# Minibinder designs against the bacterial endoribonuclease YbeY

Target, endoribonuclease YbeY: MPRVEFFSEEPVRGLNIRKLRNFTSRAAGELSLQCPVNVVLTGSQGIKKLNRRFFSKTGVTDVMAFDLGRPPLPVGGKFCEIYVCLSEARKAALRLGHGIGKELRILIVHGLLHLSGMDDLSPSAKNKMLEAGDELVNKLER

Starting binder: NKAFDNMLKRVRMAIKLVKKEIKKSKDPGALKKKLEKGQKDYEEAKKNGDKVDLFITLMALMQ

This is the structural model for those sequences.
């Protein structure tokens, strides 16, 4: 299973980071991702900076994923990063009636699916990604 | 924190690569400006503990 690290620019009170790390490593393994993954929990200011600088590949403004190991950027070896807006995740968890841990797992899996090569550029591709994400989250939450 | 420290290291490596490209370049003016801005942004992000700004700095240096 690939190595996963978490870094937060926001307070993580009420989060089980160890459980999220273990979930993320298992999910990355299920998707056959071979690069190390950093998950960065950032605020709305951080995600806005990233949106202004880069085009989101997930189609979801509260999560963005980047493959840093692709040329011309192979500085320090292969590496992937997933940025999640924690404040938006907390709002969505309340709106949808589930815990923040569940919401973060959903967002992380969407980031991992993009890193594995899926896209959401058409309605059909978006539905496939959503279904794959739900299946993976449900499989690993047992 | 390992993720933050790893990015610090990656930005420092990118700075080294730009310095090497400056030495090889016949017309290094744009590379020198990129290096100056990258070093400033690196020091500010390091001081502030700002992981997002470190990542943005890395991408700008490696463009």
């Amino acid at each position: 299973m690939p190595r996963v690290e978490f870094f937060s620019e926001e307070p993580v009170r009420g989060l089980n980071i160890r459980k999220l790390r273990n979930f993320t490593s298992r999910a990355a393994g299920e998707l056959s991702l071979q690069c190390p993954v950093n998950v960065v929990l950032t605020g709305s200011q951080g995600i806005k900076k990233l949106n202004r600088r880069f085009f989101s590949k997930t189609g979801v403004t509260d999560v963005m994923a980047f493959d840093l190991g692709r040329p011309p950027l192979p500085v320090g070896g292969k590496f992937c990063e997933i940025y999640v807006c924690l404040s938006e995740a907390r709002k969505a968890a309340l709106r949808l009636g589930h815990g923040i841990g569940k919401e973060l797992r959903i967002l992380i899996v969407h980031g991992l699916l993009h890193l594995s090569g899926m896209d959401d550029l058409s309605p059909s591709a978006k539905n496939k990604m959503l279904e794959a994400g739900d299946e993976l989250v449900n499989k690993l939450e047992r | 924190n390992k993720a933050f420290d790893n990015m610090l290291k990656r930005v420092r490596m990118a700075i080294k690569l730009v310095k090497k490209e400056i030495k090889k370049s016949k017309d290094p003016g744009a590379l020198k400006k990129k290096l100056e801005k990258g070093q400033k942004d690196y020091e500010e992000a390091k001081k502030n503990g700002d992981k997002v700004d470190l990542f943005i700095t890395l991408m700008a240096l490696m463009q």

None of these binders has been made or assayed, and every structure and effect on binding described here is a prediction.

Design 1. The starting binder serves as the template, and glutamate in place of its Gln63 is predicted to be helpful. The glutamine, at the binder's C-terminus, has no steady contact with the target, whereas the glutamate forms a salt bridge with Arg53 on a target helix. Adding a complementary charge at little change in size probably explains the gain. This design becomes the template.

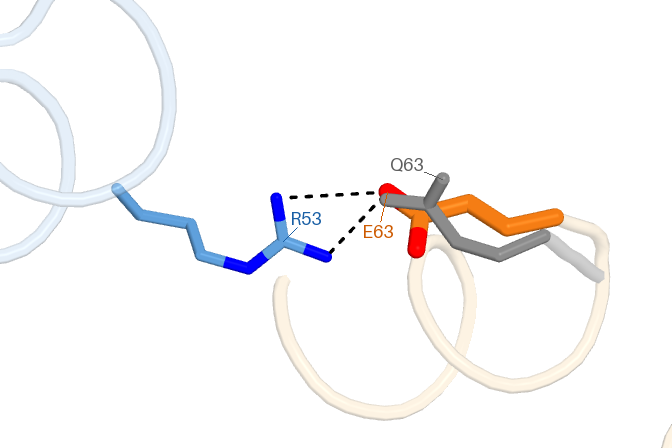
Glutamate in place of Gln63 beside target Arg53, with the old side chain in gray, the new one in orange and target residues in blue. Only one of the repeated predictions is pictured each time, with dashes for its possible hydrogen bonds; the text goes by what most predictions agree on, which may be fewer bonds.

Design 2. With arginine in place of Asn1 and asparagine in place of Met13, the binder ranks worse. In the template, Asn1 rests against target Phe7, and Met13, in the binder's first helix, meets Val75 in a target loop. The mutant has no reliably modelled pose. Asparagine seems a poor partner for valine, but either mutation could be responsible, and neither is kept.

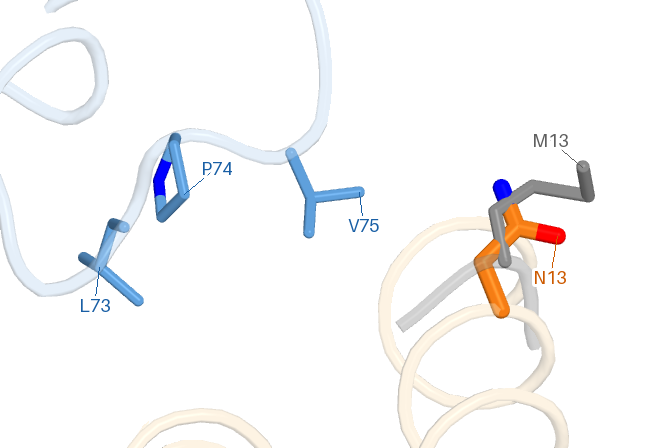
Asparagine in place of Met13, with target Leu73, Pro74 and Val75.

Design 3. Tyrosine in place of Arg10, together with arginine in place of Lys51, outperforms the template in silico. Tyr10 gives up a hydrogen bond to the backbone of target Gly77 and lies against that residue, Val75 and Phe79, while binder Leu17 now reaches Val75. Arg51, in the third helix, preserves the lysine's interactions with the target: a salt bridge to Glu81, hydrogen bonds to Tyr83 and, through the backbone, to Glu9, and packing against Phe7, Glu9 and Val40. The gain could come from either site, and both mutations carry forward.

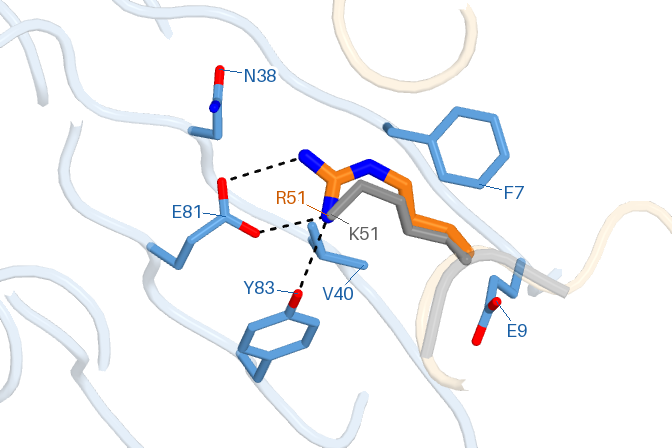
Arginine in place of Lys51, with target Phe7, Glu9, Val40, Glu81 and Tyr83.

Design 4. Glutamine in place of Asn1 is predicted to be harmful. In the current template, the asparagine hydrogen-bonds to the backbone of target Phe6 and touches Phe7. Glutamine, one methylene longer, holds neither contact. Binder Ala3 picks up Phe7, but binder Lys2, Tyr10 and Leu17 lose target Glu5, Gly77 and Val75, respectively. The cost may reflect a shift of the first helix more than the missing hydrogen bond. Asn1 stays.

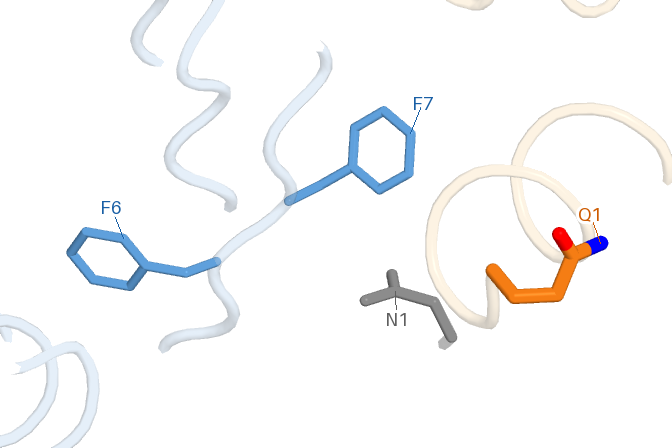
Glutamine in place of Asn1, with target Phe6 and Phe7.

Design 5. A binder carrying glutamine in place of Phe4 and threonine in place of Arg51 underperforms in silico. Gln4 still lies against target Phe7. Thr51 keeps Phe7 and the backbone hydrogen bond to target Glu9, but loses Val40, the Glu81 salt bridge and the Tyr83 hydrogen bond. Contacts with the target's Pro74–Gly77 loop also thin out. The short, uncharged threonine is the likelier cause, although it is not tested alone. The template is unchanged.

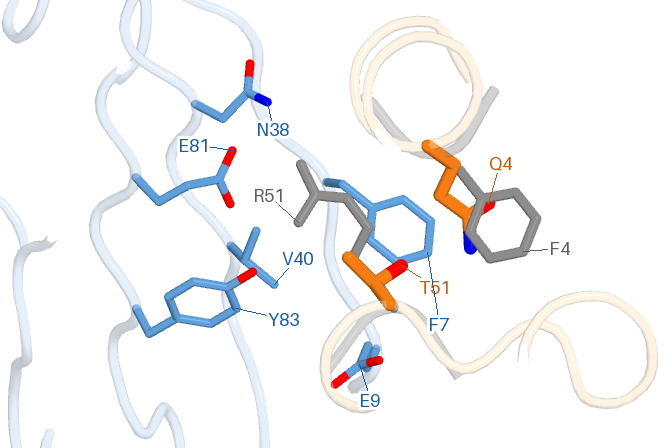
Threonine in place of Arg51 and glutamine in place of Phe4, with target Phe7, Glu9, Val40, Glu81 and Tyr83.

Design 6. Phenylalanine in place of Asn1 and leucine in place of Phe4 are, as a pair, predicted to be harmless. Phe1 finds no lasting partner and Leu4 only grazes target Phe7, which binder Asp5 now contacts, perhaps in compensation. The hydrogen bond from Asn1 thus appears dispensable in this setting, and the contacts do not clearly explain why this design fares better than design 4. With no gain, the pair is not adopted.

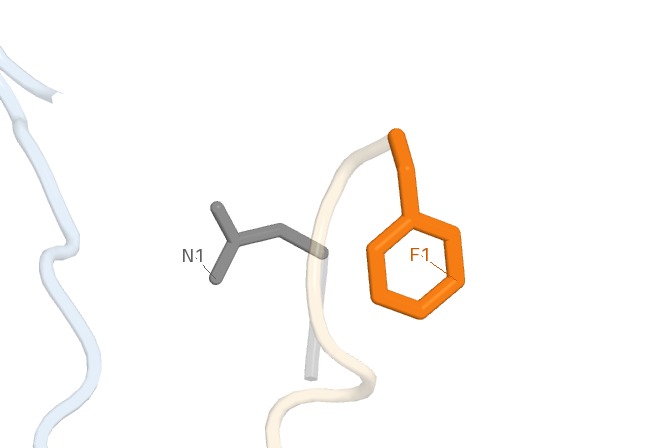
Phenylalanine in place of Asn1, with the old binder overlaid on the new pose and no target residue near enough to draw.

Design 7. Asparagine in place of Asp53 ranks better. The binder's salt bridge with target Lys49 becomes a neutral hydrogen bond to the same residue. That exchange does not by itself explain an improvement. One possibility is that an amide costs less to strip of water than a carboxylate, and that nearby binder Asp50, which pairs with Lys49 in the starting design, makes a second acid unnecessary. Asn53 enters the template.

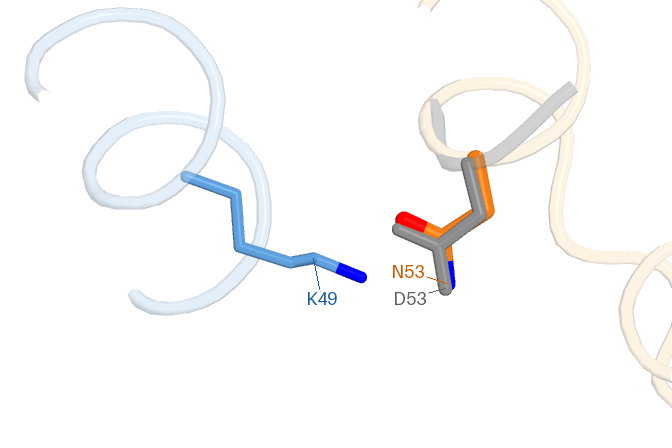
Asparagine in place of Asp53, with target Lys49.

Design 8. Three adjacent mutations, lysine in place of Arg51, threonine in place of Val52 and serine in place of Asn53, together rank worse. Lys51 retains its bonds to target Glu81 and Tyr83 but no longer packs against Glu9, and Ser53 still bonds to target Lys49. Thr52 gains a hydrogen bond to Glu9, loses target Thr42, and brings a hydroxyl to a position beside target Gly46, Leu50 and Tyr83. That largely nonpolar site may prefer valine, but the mutations cannot be separated, and all are dropped.

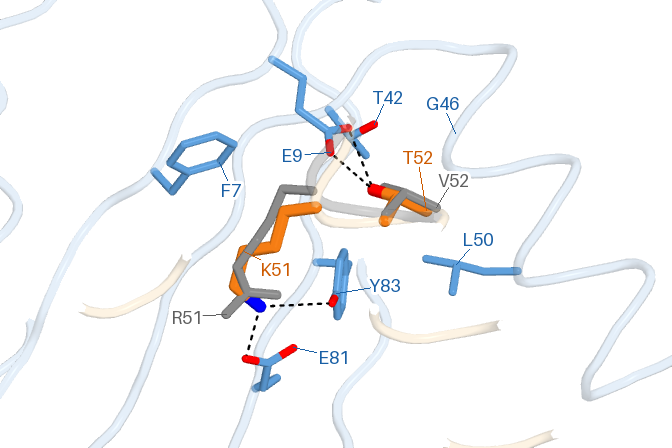
Threonine in place of Val52 and lysine in place of Arg51, with target Glu9, Thr42, Gly46, Leu50, Glu81 and Tyr83.

Design 9. Isoleucine in place of Arg51 is predicted to be very harmful. It preserves the packing against target Phe7, Glu9 and Val40 and the backbone hydrogen bond, but can bond with neither Glu81 nor Tyr83. The binder's first helix also loses contacts with target Val75, Gly77 and Phe79. As a lone mutation, it suggests that hydrophobic contact is not enough here and that the position needs the charged tip shared by arginine and lysine. Arg51 is retained.

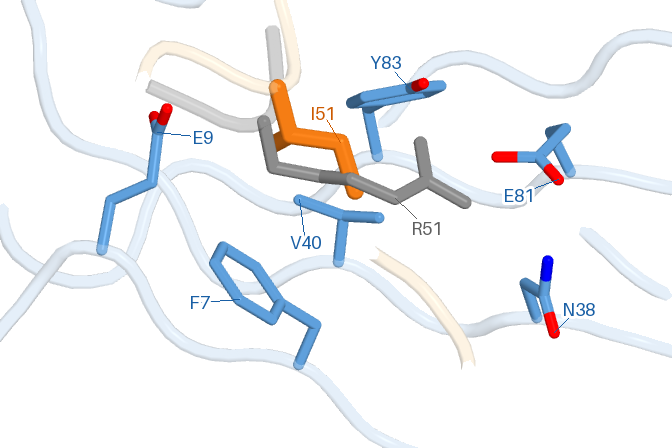
Isoleucine in place of Arg51, with target Phe7, Glu9, Val40, Glu81 and Tyr83.

Design 10. With alanine in place of Lys16, the design ranks about level with the template. Neither side chain at this first-helix position engages the target consistently, and alanine suits a helix, which probably explains the tolerance. A new contact between binder Met59 and target Leu73 brings no evident benefit, and the template keeps its lysine.

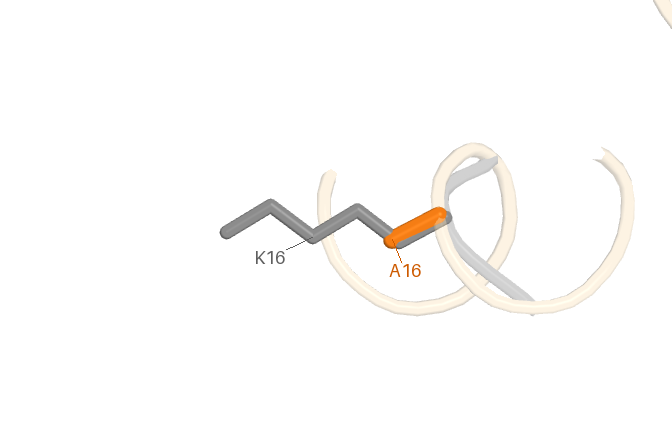
Alanine in place of Lys16, with no target residue close enough to be shown.

Design 11. Glutamate in place of Phe55, combined with leucine in place of Ala60, severely underperforms in silico. The template's Phe55 sits between a target helix and the adjoining strands, among Leu50, Phe54, Phe66, Leu68, Glu81 and Tyr83, while Ala60 only brushes target Arg53. No dependable pose emerges for the mutant. Glutamate would put a charge in a mostly hydrophobic pocket, next to another acid, which makes it the stronger suspect. Both mutations are discarded.

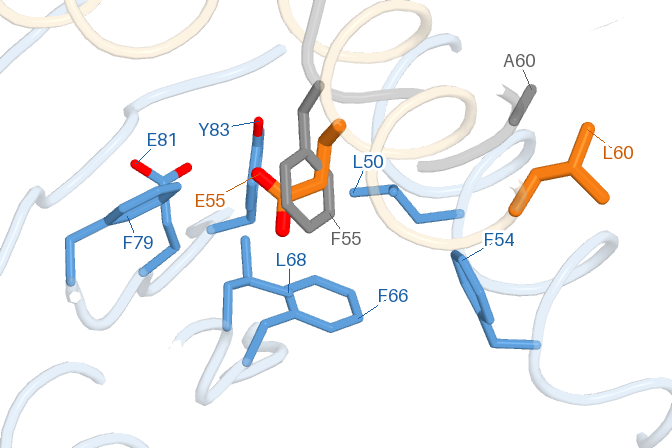
Glutamate in place of Phe55 and leucine in place of Ala60, with target Leu50, Phe54, Phe66, Leu68, Glu81 and Tyr83.

Design 12. The combination of leucine in place of Met7 and glutamate in place of Leu58 ranks far worse. In the template, Met7 contacts target Phe79 from the first helix, and Leu58 contacts target Leu73 from the third. The mutant cannot be placed on the target with confidence. A carboxylate against this nonpolar surface is a plausible cause, though branching at position 7 may also matter. The template stands.

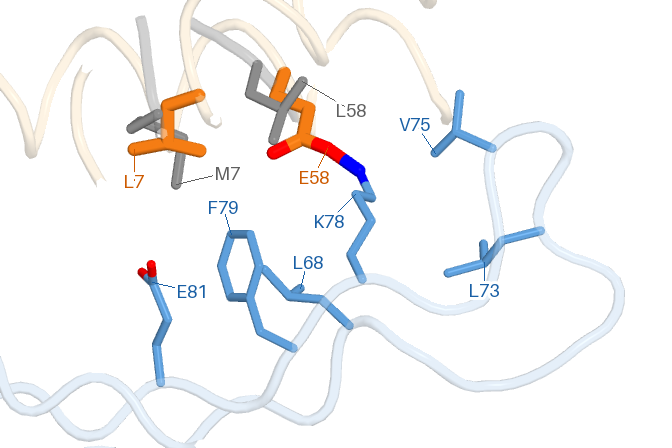
Glutamate in place of Leu58 and leucine in place of Met7, with target Leu68, Leu73, Val75 and Phe79.

Design 13. Serine in place of Ala3, threonine in place of Asp50 and valine in place of Phe55 are jointly predicted to be very harmful. Ala3 only skims the target's strands, and the loop residue Asp50 forms a salt bridge with target Lys49 while lying near the like-charged Glu9. The new pose is uncertain. Valine is hydrophobic but probably too small for the pocket that Phe55 fills, and the removal of Asp50 may add to the damage. None is kept.

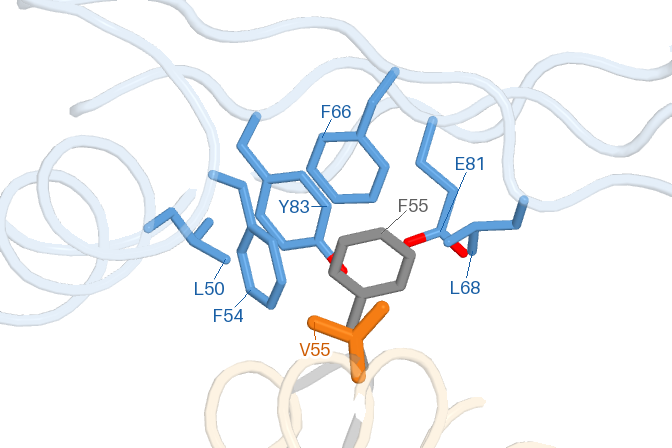
Valine in place of Phe55, with target Leu50, Phe54, Phe66, Leu68, Glu81 and Tyr83.

Design 14. With histidine in place of Phe4 and glutamate in place of Phe55, the binder ranks far worse. The mutations replace the ring that meets target Phe7 and the ring in the hydrophobic pocket, and no credible pose results. Designs 5 and 6 keep a pose without Phe4, whereas design 11 also loses it with Glu55, so the evidence points toward position 55. Both phenylalanines remain.

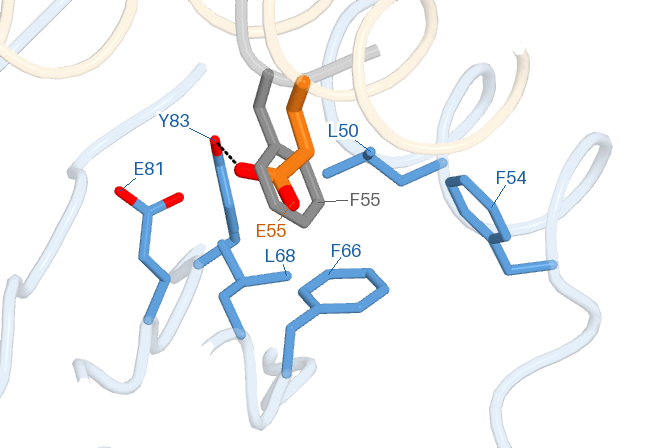
Glutamate in place of Phe55, with target Leu50, Phe54, Phe66, Leu68, Glu81 and Tyr83.

Design 15. Serine in place of Phe4, glutamate in place of Arg51 and tyrosine in place of Val52 give a design that underperforms in silico by a wide margin. Its pose is unresolved, so the causes can only be inferred. Glu51 would face target Glu81 with the same charge, Tyr52 may be too bulky for the valine's site by target Gly46 and Leu50, and Ser4 offers little to target Phe7. The template is unchanged.

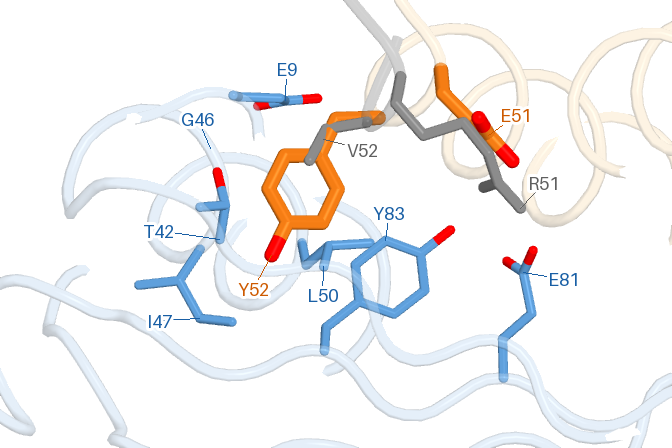
Tyrosine in place of Val52 and glutamate in place of Arg51, with target Glu9, Thr42, Gly46, Leu50, Glu81 and Tyr83.

Design 16. Leucine in place of Met13, leucine in place of Ala14 and tyrosine in place of Phe55 together rank far worse. Met13 packs against target Val75 in the template, and Ala14 just reaches it. Again the model settles on no trustworthy pose. The pocket may not accommodate tyrosine's hydroxyl, but the two leucines could equally crowd the target loop or disturb the binder's fold. The set is not carried forward.

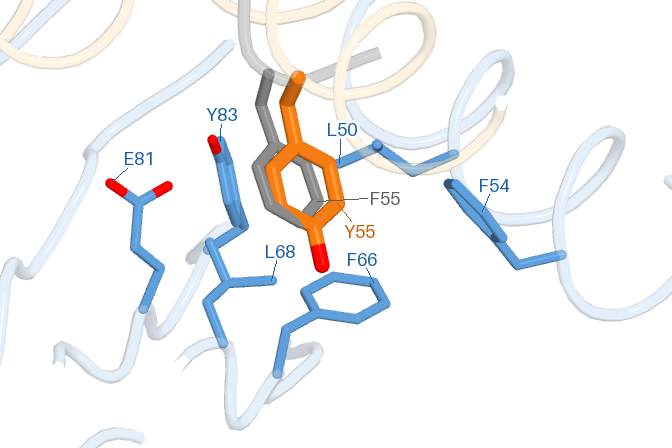
Tyrosine in place of Phe55, with target Leu50, Phe54, Phe66, Leu68, Glu81 and Tyr83.

Design 17. Arginine in place of Asn6, arginine in place of Tyr10 and alanine in place of Lys16 are together predicted to be helpful. Asn6 has no steady partner, whereas Arg6 packs against target Arg3 despite their like charges. The restored Arg10 hydrogen-bonds to the backbone of target Val75, Gly76 and Gly77 and still contacts Phe79. A guanidinium group is well suited to the exposed carbonyls of such a loop. Binder Met13 gains target Gly76 and binder Met62 gains target Leu73, while Leu17 leaves Val75. Ala16 still has no steady contact and changes little in design 10, so the arginines are the likelier source of the gain. All three mutations join the template.

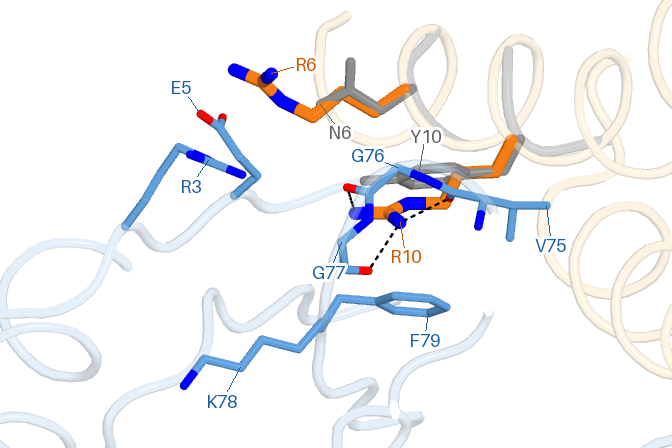
Arginine in place of both Tyr10 and Asn6, with target Arg3, Val75, Gly76, Gly77 and Phe79.

Design 18. Alanine in place of Asn1, paired with glutamate in place of Arg6, falls far below the template in silico. Ala1 loses the hydrogen bond to target Phe6 and scarcely reaches Phe7. Glu6 might be expected to pair with target Arg3, yet it forms no stable contact. Binder Lys2 also loses target Glu5, and binder Arg51 and Val52 stop packing against target Glu9. This edge of the interface seems to loosen, through either mutation or both, and neither is kept.

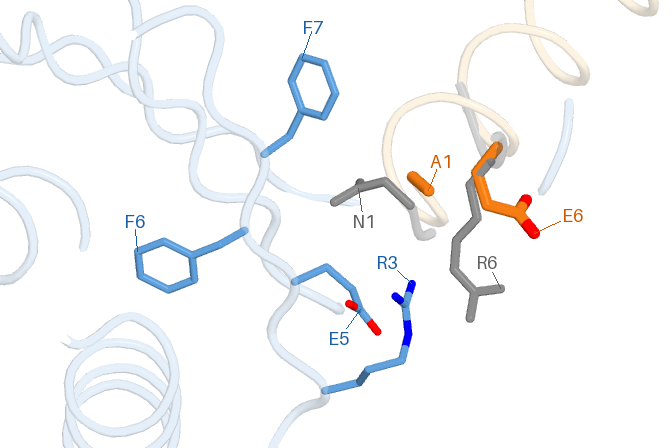
Glutamate in place of Arg6 and alanine in place of Asn1, with target Arg3, Glu5, Phe6 and Phe7.

Design 19. With glutamate in place of Leu58, leucine in place of Met59 and phenylalanine in place of Glu63, the binder ranks far worse. In this template, Leu58 meets target Phe79, Met59 lies against target Phe54 and Leu68, and Glu63 pairs with target Arg53. The mutant has no well-defined pose. It repeats the Glu58 of design 12 and removes the salt bridge gained in design 1, though the share of each mutation is unknown. The template is retained.

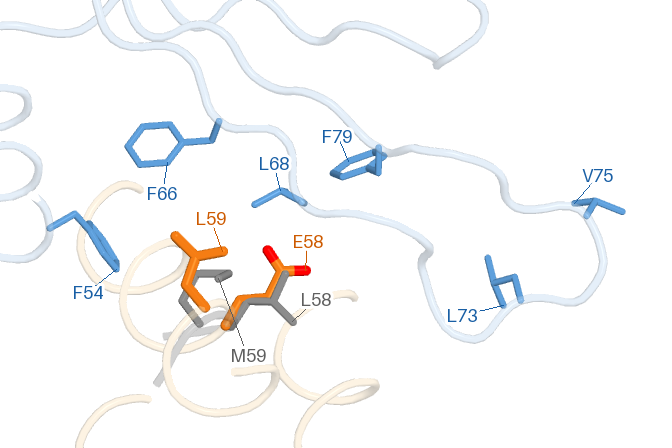
Leucine in place of Met59 and glutamate in place of Leu58, with target Phe54, Phe66, Leu68, Leu73, Val75 and Phe79.

The best binder overall is design 17, which ranks far better than the start and has a confidently predicted interface. It differs from the start by Arg6, Ala16, Arg51, Asn53 and Glu63.

Final binder: NKAFDRMLKRVRMAIALVKKEIKKSKDPGALKKKLEKGQKDYEEAKKNGDRVNLFITLMALME

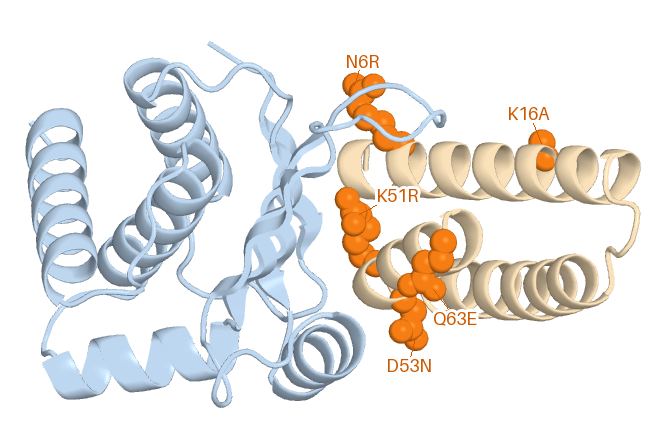
The whole final complex, with the target in pale blue, the binder in pale orange and side chains that differ from the start as orange spheres.

Against YbeY, the predictions favor a hydrophobic third helix flanked by specific polar contacts. Binder Phe55 fills the pocket lined by target Leu50, Phe54, Phe66, Leu68 and Tyr83, supported by binder Val52, Ile56, Leu58, Met59 and Met62. Every design that replaces Phe55 or makes position 58 acidic fares very poorly, although each carries other mutations too. Binder position 51 calls for a long, positive side chain that reaches target Glu81 and Tyr83, and short, nonpolar or acidic residues are best avoided there. Along the target helix, single mutations support glutamate at binder position 63, opposite Arg53, and asparagine over aspartate at binder position 53, opposite Lys49.

In the first helix, the predictions favor Arg10 against the backbone of the target's Val75–Gly77 loop, in company with Arg6, and with Met7 and Met13 covering target Phe79 and Val75. Position 16 accepts lysine or alanine. The N-terminus tolerates some change, but no design improves by replacing Asn1 or Phe4. Charge pairing alone is an incomplete guide, since the best design gives up a salt bridge to target Lys49 and sets an arginine beside target Arg3.